Refining a helical minibinder against a DUF4031 protein

The starting design was a helical minibinder of 77 residues, and the prediction could not settle on how it sat against its target, a DUF4031 domain-containing protein from Actinomycetes.

The starting binder had this sequence: NPDYGFSREEIEEVIRRVRRVLRSGLDSKSLRRIRDILREMLEEILDPSSSPEEKAEAMADAQLALRAWDRIVRNSQ

The target, possibly one domain of a longer protein, had this one: MTVYVDDMRRRANLTGRPARWSHLMADGPYAHDQLMQAALDLGLRPEWIQHEGTHREHFDVTETVRQCAIAAGIAEPISYPRQTGELLARKRITHLDTQETR

Predicted starting complex, target first:
């Protein structure tokens, strides 16, 4: 499993009403495609992706979307901020290596 | 008469599908979680005090949870 969803559950009003938001991310050599597939399986629109093409690319997901992703086996839960930070650090190193070998 | 971006037929279909899930005897940890989500979304959809925006979000979330339900059931065959 290379798709993850954290448990930040930060209160924010991104859509005009309060919700609790977390990050949906992927790692590994196919991270972008796997993230996009997970997002489509969850009914997210592709244009909602944040920081596309960088090691930070992710979707912001509501608590309902987070729970559905976990229940359906689409994403594995990780802890915010520690595991999220570890994932981003790993992805940053892999992203730089990929840029160099192109 | 709230028009929150869904047709009457769409709303009625989601309500029908959610009620079918809520009556289902299927039981697992994942299915119980989805059922709880769907119960909350149905309550929001049917609550006359909910804003059109709240109803629209509940509709979208219910459709997501219904797809998750179908995926879990399909994968358990």

The structures, and every gain or loss in binding, came from computation, and none was checked by experiment. Each mutant was made from the best design so far, called the reference, and compared with it.

The first mutation, Glu44 to Ser in the binder's second helix, was expected to reduce affinity. It exchanged a charged, helix-friendly side chain for a small polar one, but neither design had a reliable placement, so no contact could explain the result.

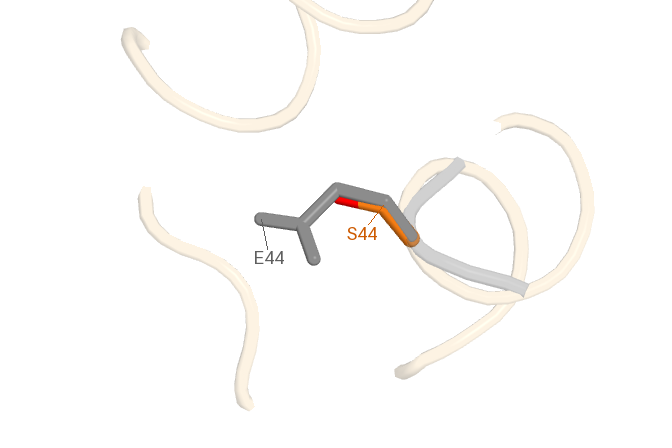
Glu44 to Ser is shown with the old binder laid onto the new pose, the old side chain gray and the new one orange, while target residues, blue in other close-ups, are too distant to appear. Each close-up shows one of several predicted models, with close polar atoms joined by dashes; a bond that most other predictions lack is treated as absent in the text.

Arg67 to Leu, in the binder's third helix, also ranked worse. A positive side chain became a hydrophobic one, and the binding mode stayed uncertain.

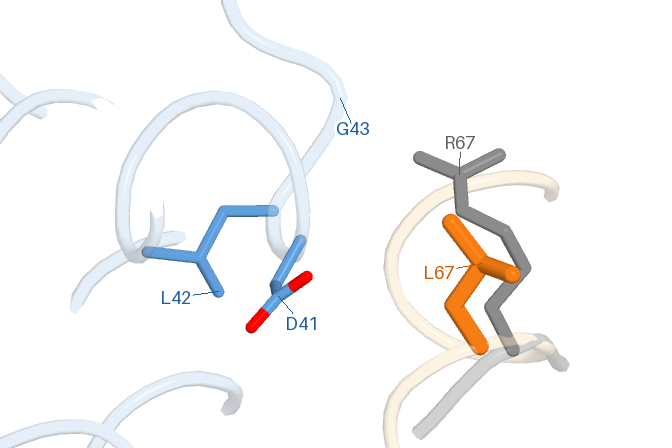
Arg67 to Leu is shown with target Asp41, Leu42 and Gly43.

A mutant combining Ile34 to Asp in the second helix with Leu64 to Tyr and Arg67 to Ala in the third came out behind in the prediction. With no dependable contacts to compare, no single mutation could be blamed. The starting design remained the reference.

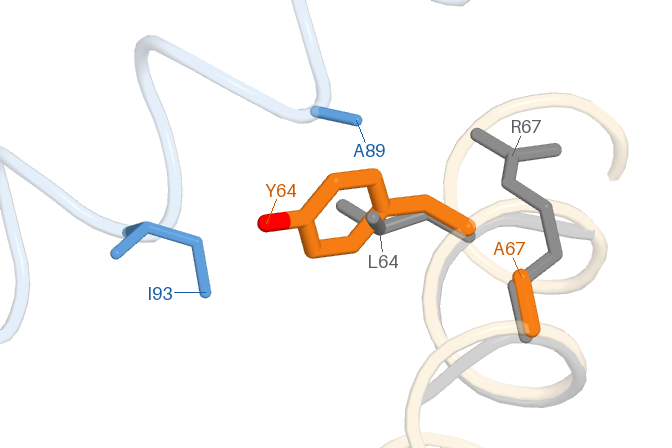
Leu64 to Tyr and Arg67 to Ala appear with target Ala89 and Ile93, the old binder laid onto the new pose.

Ser30 to Gly in the second helix, together with Glu53 to Arg in the third, was expected to enhance affinity. The binder now took up a well-defined position, with Gly30 grazing target Ala71 and Arg53 just reaching target Thr15 in a loop. Such faint contacts did not explain the gain, and neither mutation was tested alone. Both were carried forward.

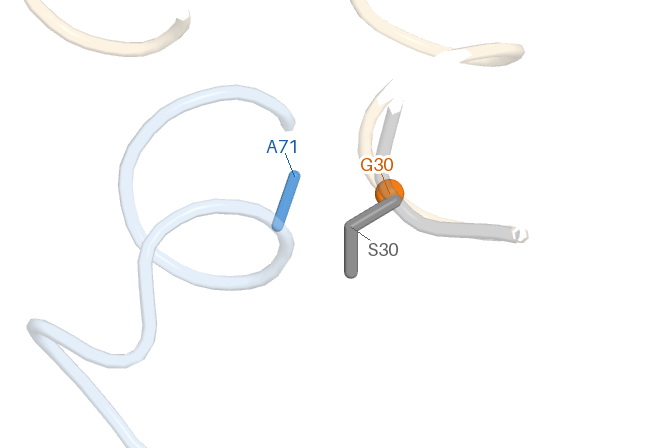
Ser30 to Gly is shown with target Ala71.

On this new reference, Arg67 to Asn lowered predicted affinity. The arginine had brushed target Asp41, Leu42 and Gly43, and with asparagine the placement became uncertain again. A long, positive side chain near that acidic aspartate may have mattered more than its light contact suggested.

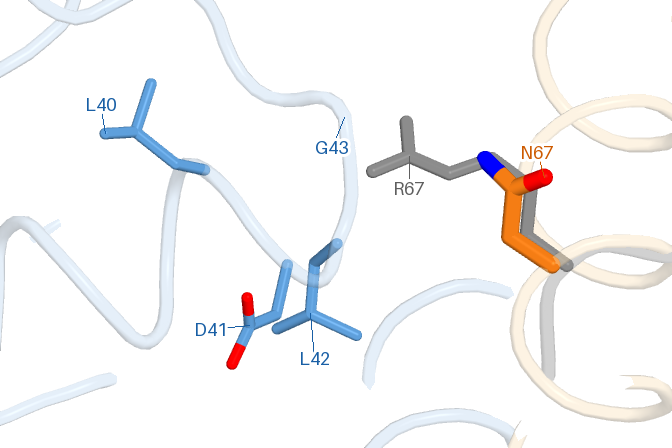
Arg67 to Asn appears with target Leu40, Asp41, Leu42 and Gly43.

Arg71 to Lys, a turn farther along the third helix, was predicted to be harmful. The arginine had formed a salt bridge with target Asp41 and rested against target Ile74, whereas the lysine mutant could not be placed reliably. Since the charge was unchanged, arginine's reach and its broad, flat guanidinium group were probably what suited this site.

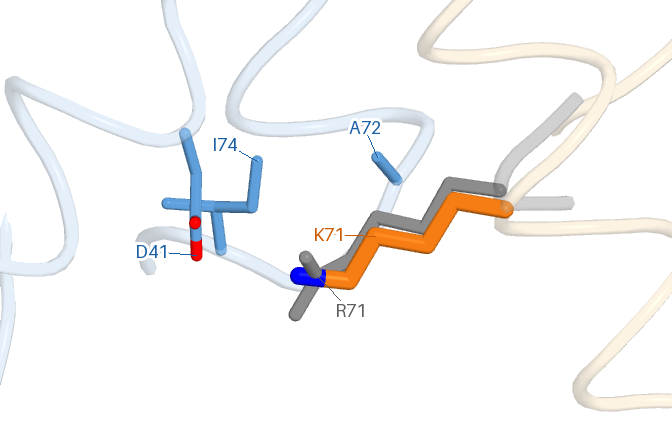
Arg71 to Lys is shown with target Asp41, Ala72 and Ile74.

Combining Arg33 to Tyr and Ile37 to Leu, both in the second helix, with Arg71 to Lys gave a far lower predicted affinity. In the reference, binder Arg33 lay against target Gln67, and binder Ile37 skimmed target Thr64, Gln67 and Cys68. The mutant had no settled pose. Its larger drop, compared with Lys71 alone, suggested an added cost from one or both second-helix mutations.

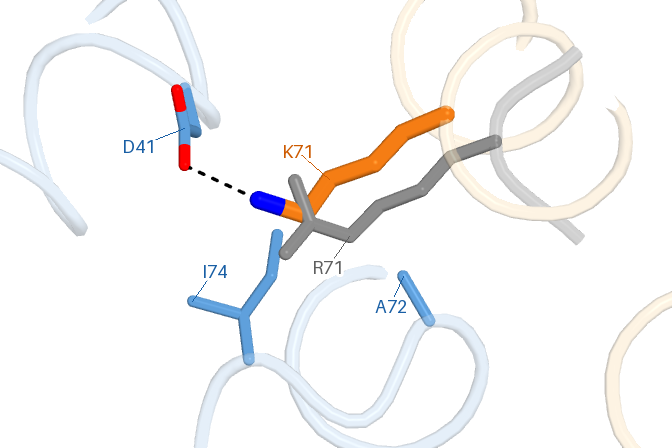
Arg71 to Lys, from the combined mutant, appears with target Asp41, Ala72 and Ile74.

Arg67 to His ranked far worse. The light contact with target Asp41, Leu42 and Gly43 again gave way to an uncertain placement. Histidine is shorter than arginine and mostly neutral, so, like leucine and asparagine, it may have lacked the reach and charge this position favored.

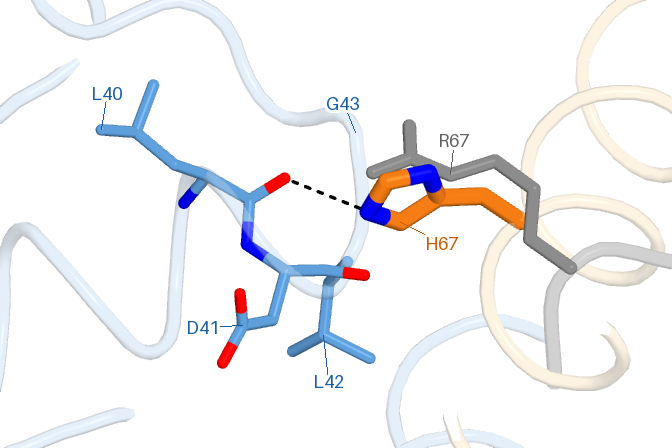
Arg67 to His is shown with target Leu40, Asp41, Leu42 and Gly43.

Ala58 to Val, in the third helix, came out behind in the prediction. The alanine had made no consistent contact with the target, yet the mutant lost its defined pose. The contacts offered no reason, although branched valine may have disturbed the helix or the binder's own packing.

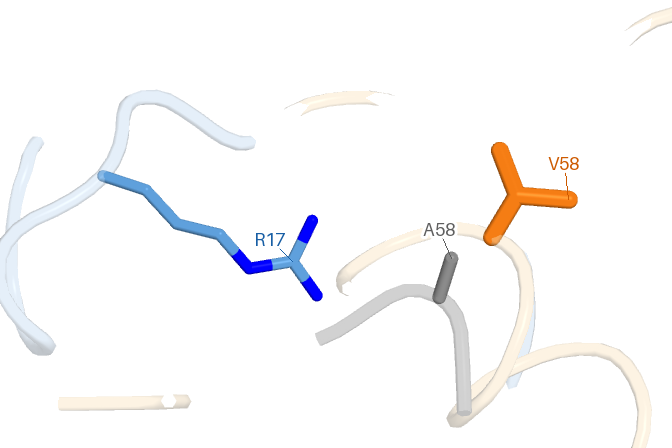
Ala58 to Val appears with target Arg17.

Ala68 to Leu, in the same helix, was predicted to be helpful. Alanine had touched target Cys68, and leucine extended that contact to target Ala72, suggesting room for more hydrophobic bulk. Elsewhere, binder Arg33 gained packing against target Ala71, while binder Leu64 lost its contact with target Val65 and binder Ile72 lost its own with target Ala71. This mutant became the reference.

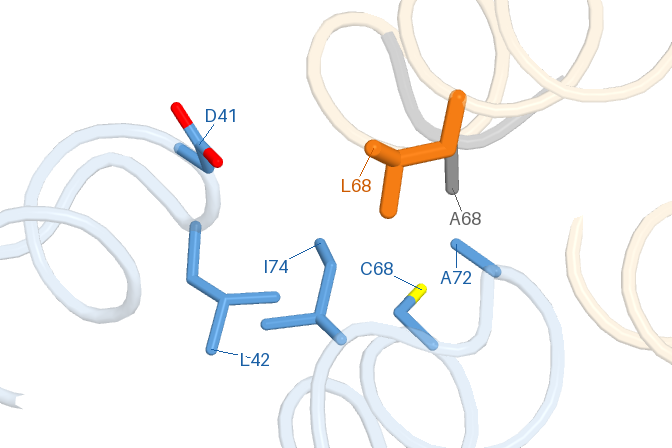
Ala68 to Leu is shown with target Asp41, Leu42, Cys68, Ala72 and Ile74.

With Leu68 to Ile, predicted affinity was higher again. Isoleucine met the same target residues, Cys68 and Ala72, but binder Asp61 gained a hydrogen bond to target Thr64, and binder Ile72 recovered its contact with target Ala71. The different branching may have let the whole helix seat better. Ile68 was kept.

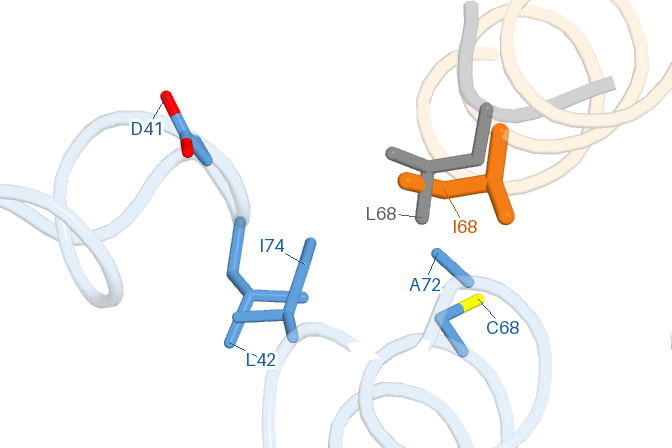
Leu68 to Ile appears with target Asp41, Leu42, Cys68, Ala72 and Ile74.

Glu57 to Phe, early in the third helix, ranked better. Glutamate had both lain against target Arg17 and formed a salt bridge with it. Phenylalanine kept only the packing, while binder Arg53 gained a hydrogen bond to the backbone of target Gly16. An aromatic ring can sit favorably against arginine, and this, with the new bond, may have outweighed the lost salt bridge. Phe57 joined the reference.

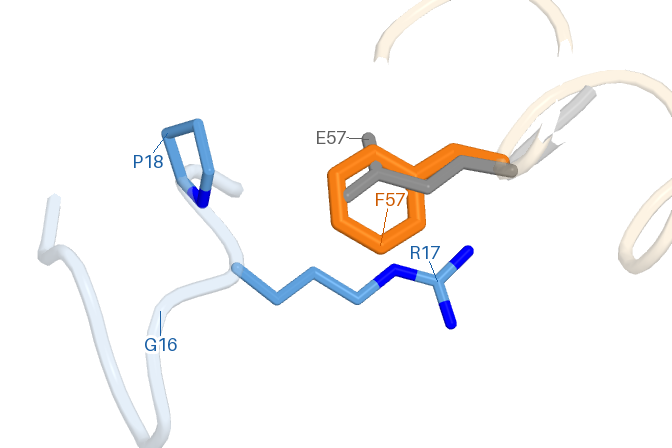
Glu57 to Phe is shown with target Gly16, Arg17 and Pro18.

Together, Arg33 to Glu, Ile34 to Lys and Arg71 to Lys were expected to reduce affinity sharply. Binder Arg33 had hydrogen-bonded to target Gln67 and touched target Ala71, binder Ile34 had covered target Cys68 and Ala71, and binder Arg71 had paired with target Asp41. The mutant had no trustworthy placement. Putting a charge on a hydrophobic patch was a plausible cost, but the individual effects could not be separated.

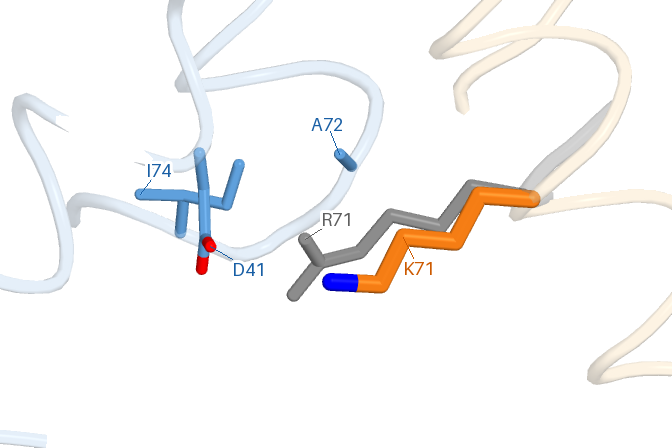
Arg71 to Lys appears with target Asp41, Ala72 and Ile74, the mutant laid onto the earlier design's pose.

Arg33 to Glu with Phe57 to Arg came out far behind in the prediction. Glu33 only grazed target Gln67 and Ala71, without the former hydrogen bond. Arg57 still lay against target Arg17, but brought positive charges together. Binder Arg53 also lost its bond to target Gly16, and binder Asp61 its salt bridge with target Arg17. Either mutation, or both, could have driven the drop.

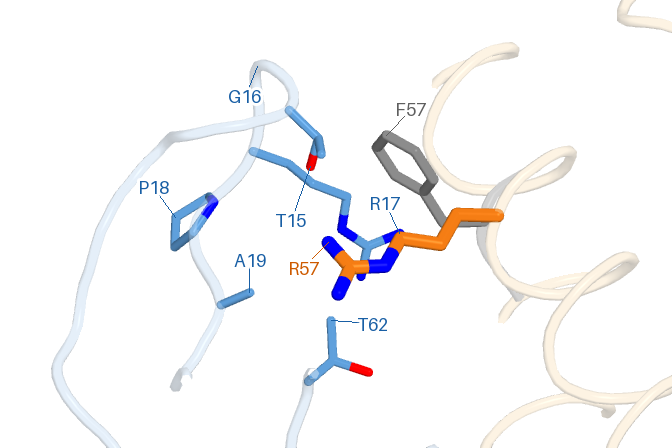
Phe57 to Arg is shown with target residues including Gly16, Arg17 and Pro18.

Arg33 to Trp, on its own, was predicted to be very harmful. Tryptophan spread over target Gln67, Ile70 and Ala71 but lacked arginine's hydrogen bond to the glutamine. Bulk apparently could not substitute for that polar interaction.

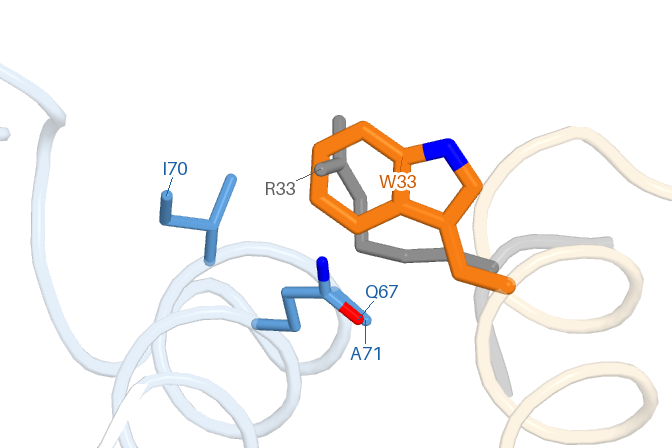
Arg33 to Trp appears with target Gln67, Ile70 and Ala71.

For Leu64 to Met, predicted affinity was much lower. Leucine had nestled against target Leu42 and Cys68. Methionine kept the cysteine but traded target Leu42 for Thr64 and Val65. The branched, less flexible leucine probably fitted better between these two helical stretches of the target.

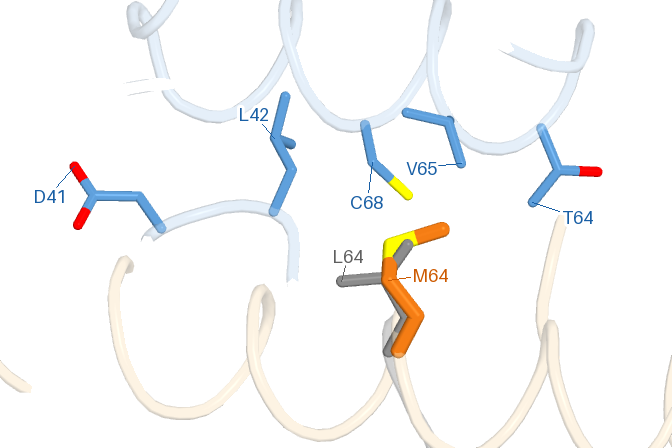
Leu64 to Met is shown with target Asp41, Leu42, Thr64, Val65 and Cys68.

Arg35 to Lys and Met41 to Lys in the second helix, with Asn75 to Glu in the third, came out ahead in the prediction. None of the original residues had touched the target consistently, and Lys35 still did not. Glu75 brushed target Ala72, while Lys41 hydrogen-bonded to target Thr64 despite lying near the like charge of target Arg17. That bond may have helped, but no mutant isolated it. All three mutations were kept.

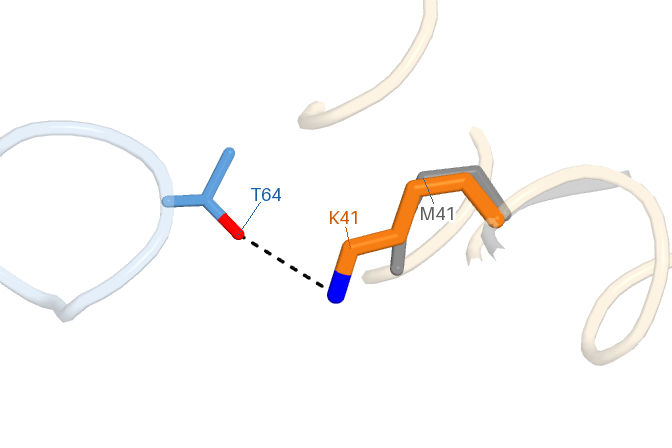
Met41 to Lys appears with target Thr64.

That mutant was the best design overall, ranking far better than the start and having a confidently predicted interface. It carried Ser30 to Gly, Arg35 to Lys, Met41 to Lys, Glu53 to Arg, Glu57 to Phe, Ala68 to Ile and Asn75 to Glu.

Its sequence was: NPDYGFSREEIEEVIRRVRRVLRSGLDSKGLRRIKDILREKLEEILDPSSSPREKAFAMADAQLALRIWDRIVRESQ

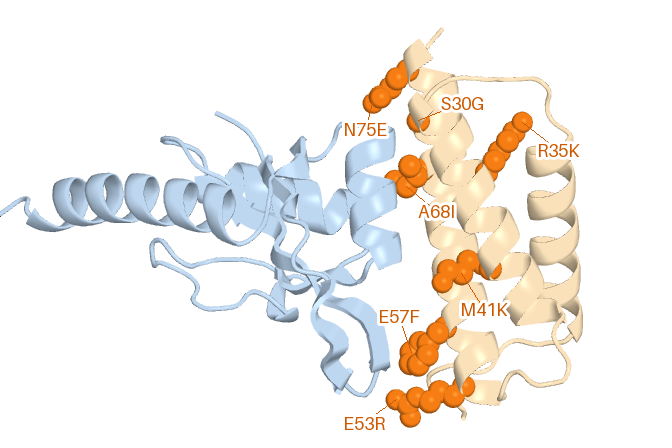
The whole final complex is shown with the target pale blue, the binder pale orange and the side chains that differ from the start as orange spheres.

The predictions favored a binder that surrounded target Cys68 with branched hydrophobic side chains. Binder Ile34, Leu64 and Ile68 formed this center, flanked by Ile37 against target Gln67 and Ile72 against target Ala71 and Ala72. Shape mattered: at binder position 68, isoleucine ranked above leucine and leucine above alanine, while at 64 leucine ranked far above methionine.

Around that center, they favored binder arginines at 33 for target Gln67, at 71 for target Asp41, and at 67, where every replacement fell behind. Near target Arg17 they preferred an aromatic ring at binder position 57, alongside binder Asp61, which paired with that arginine and bonded to target Thr64. Binder Arg53 and Lys41 added modelled hydrogen bonds, though neither was tested alone. The predictions argued against replacing the arginines at 33, 67 and 71, even with lysine at 71, and against valine at 58. Less certainly, because the evidence came from combined mutants, they also argued against a charge at binder position 34 or a positive side chain at 57.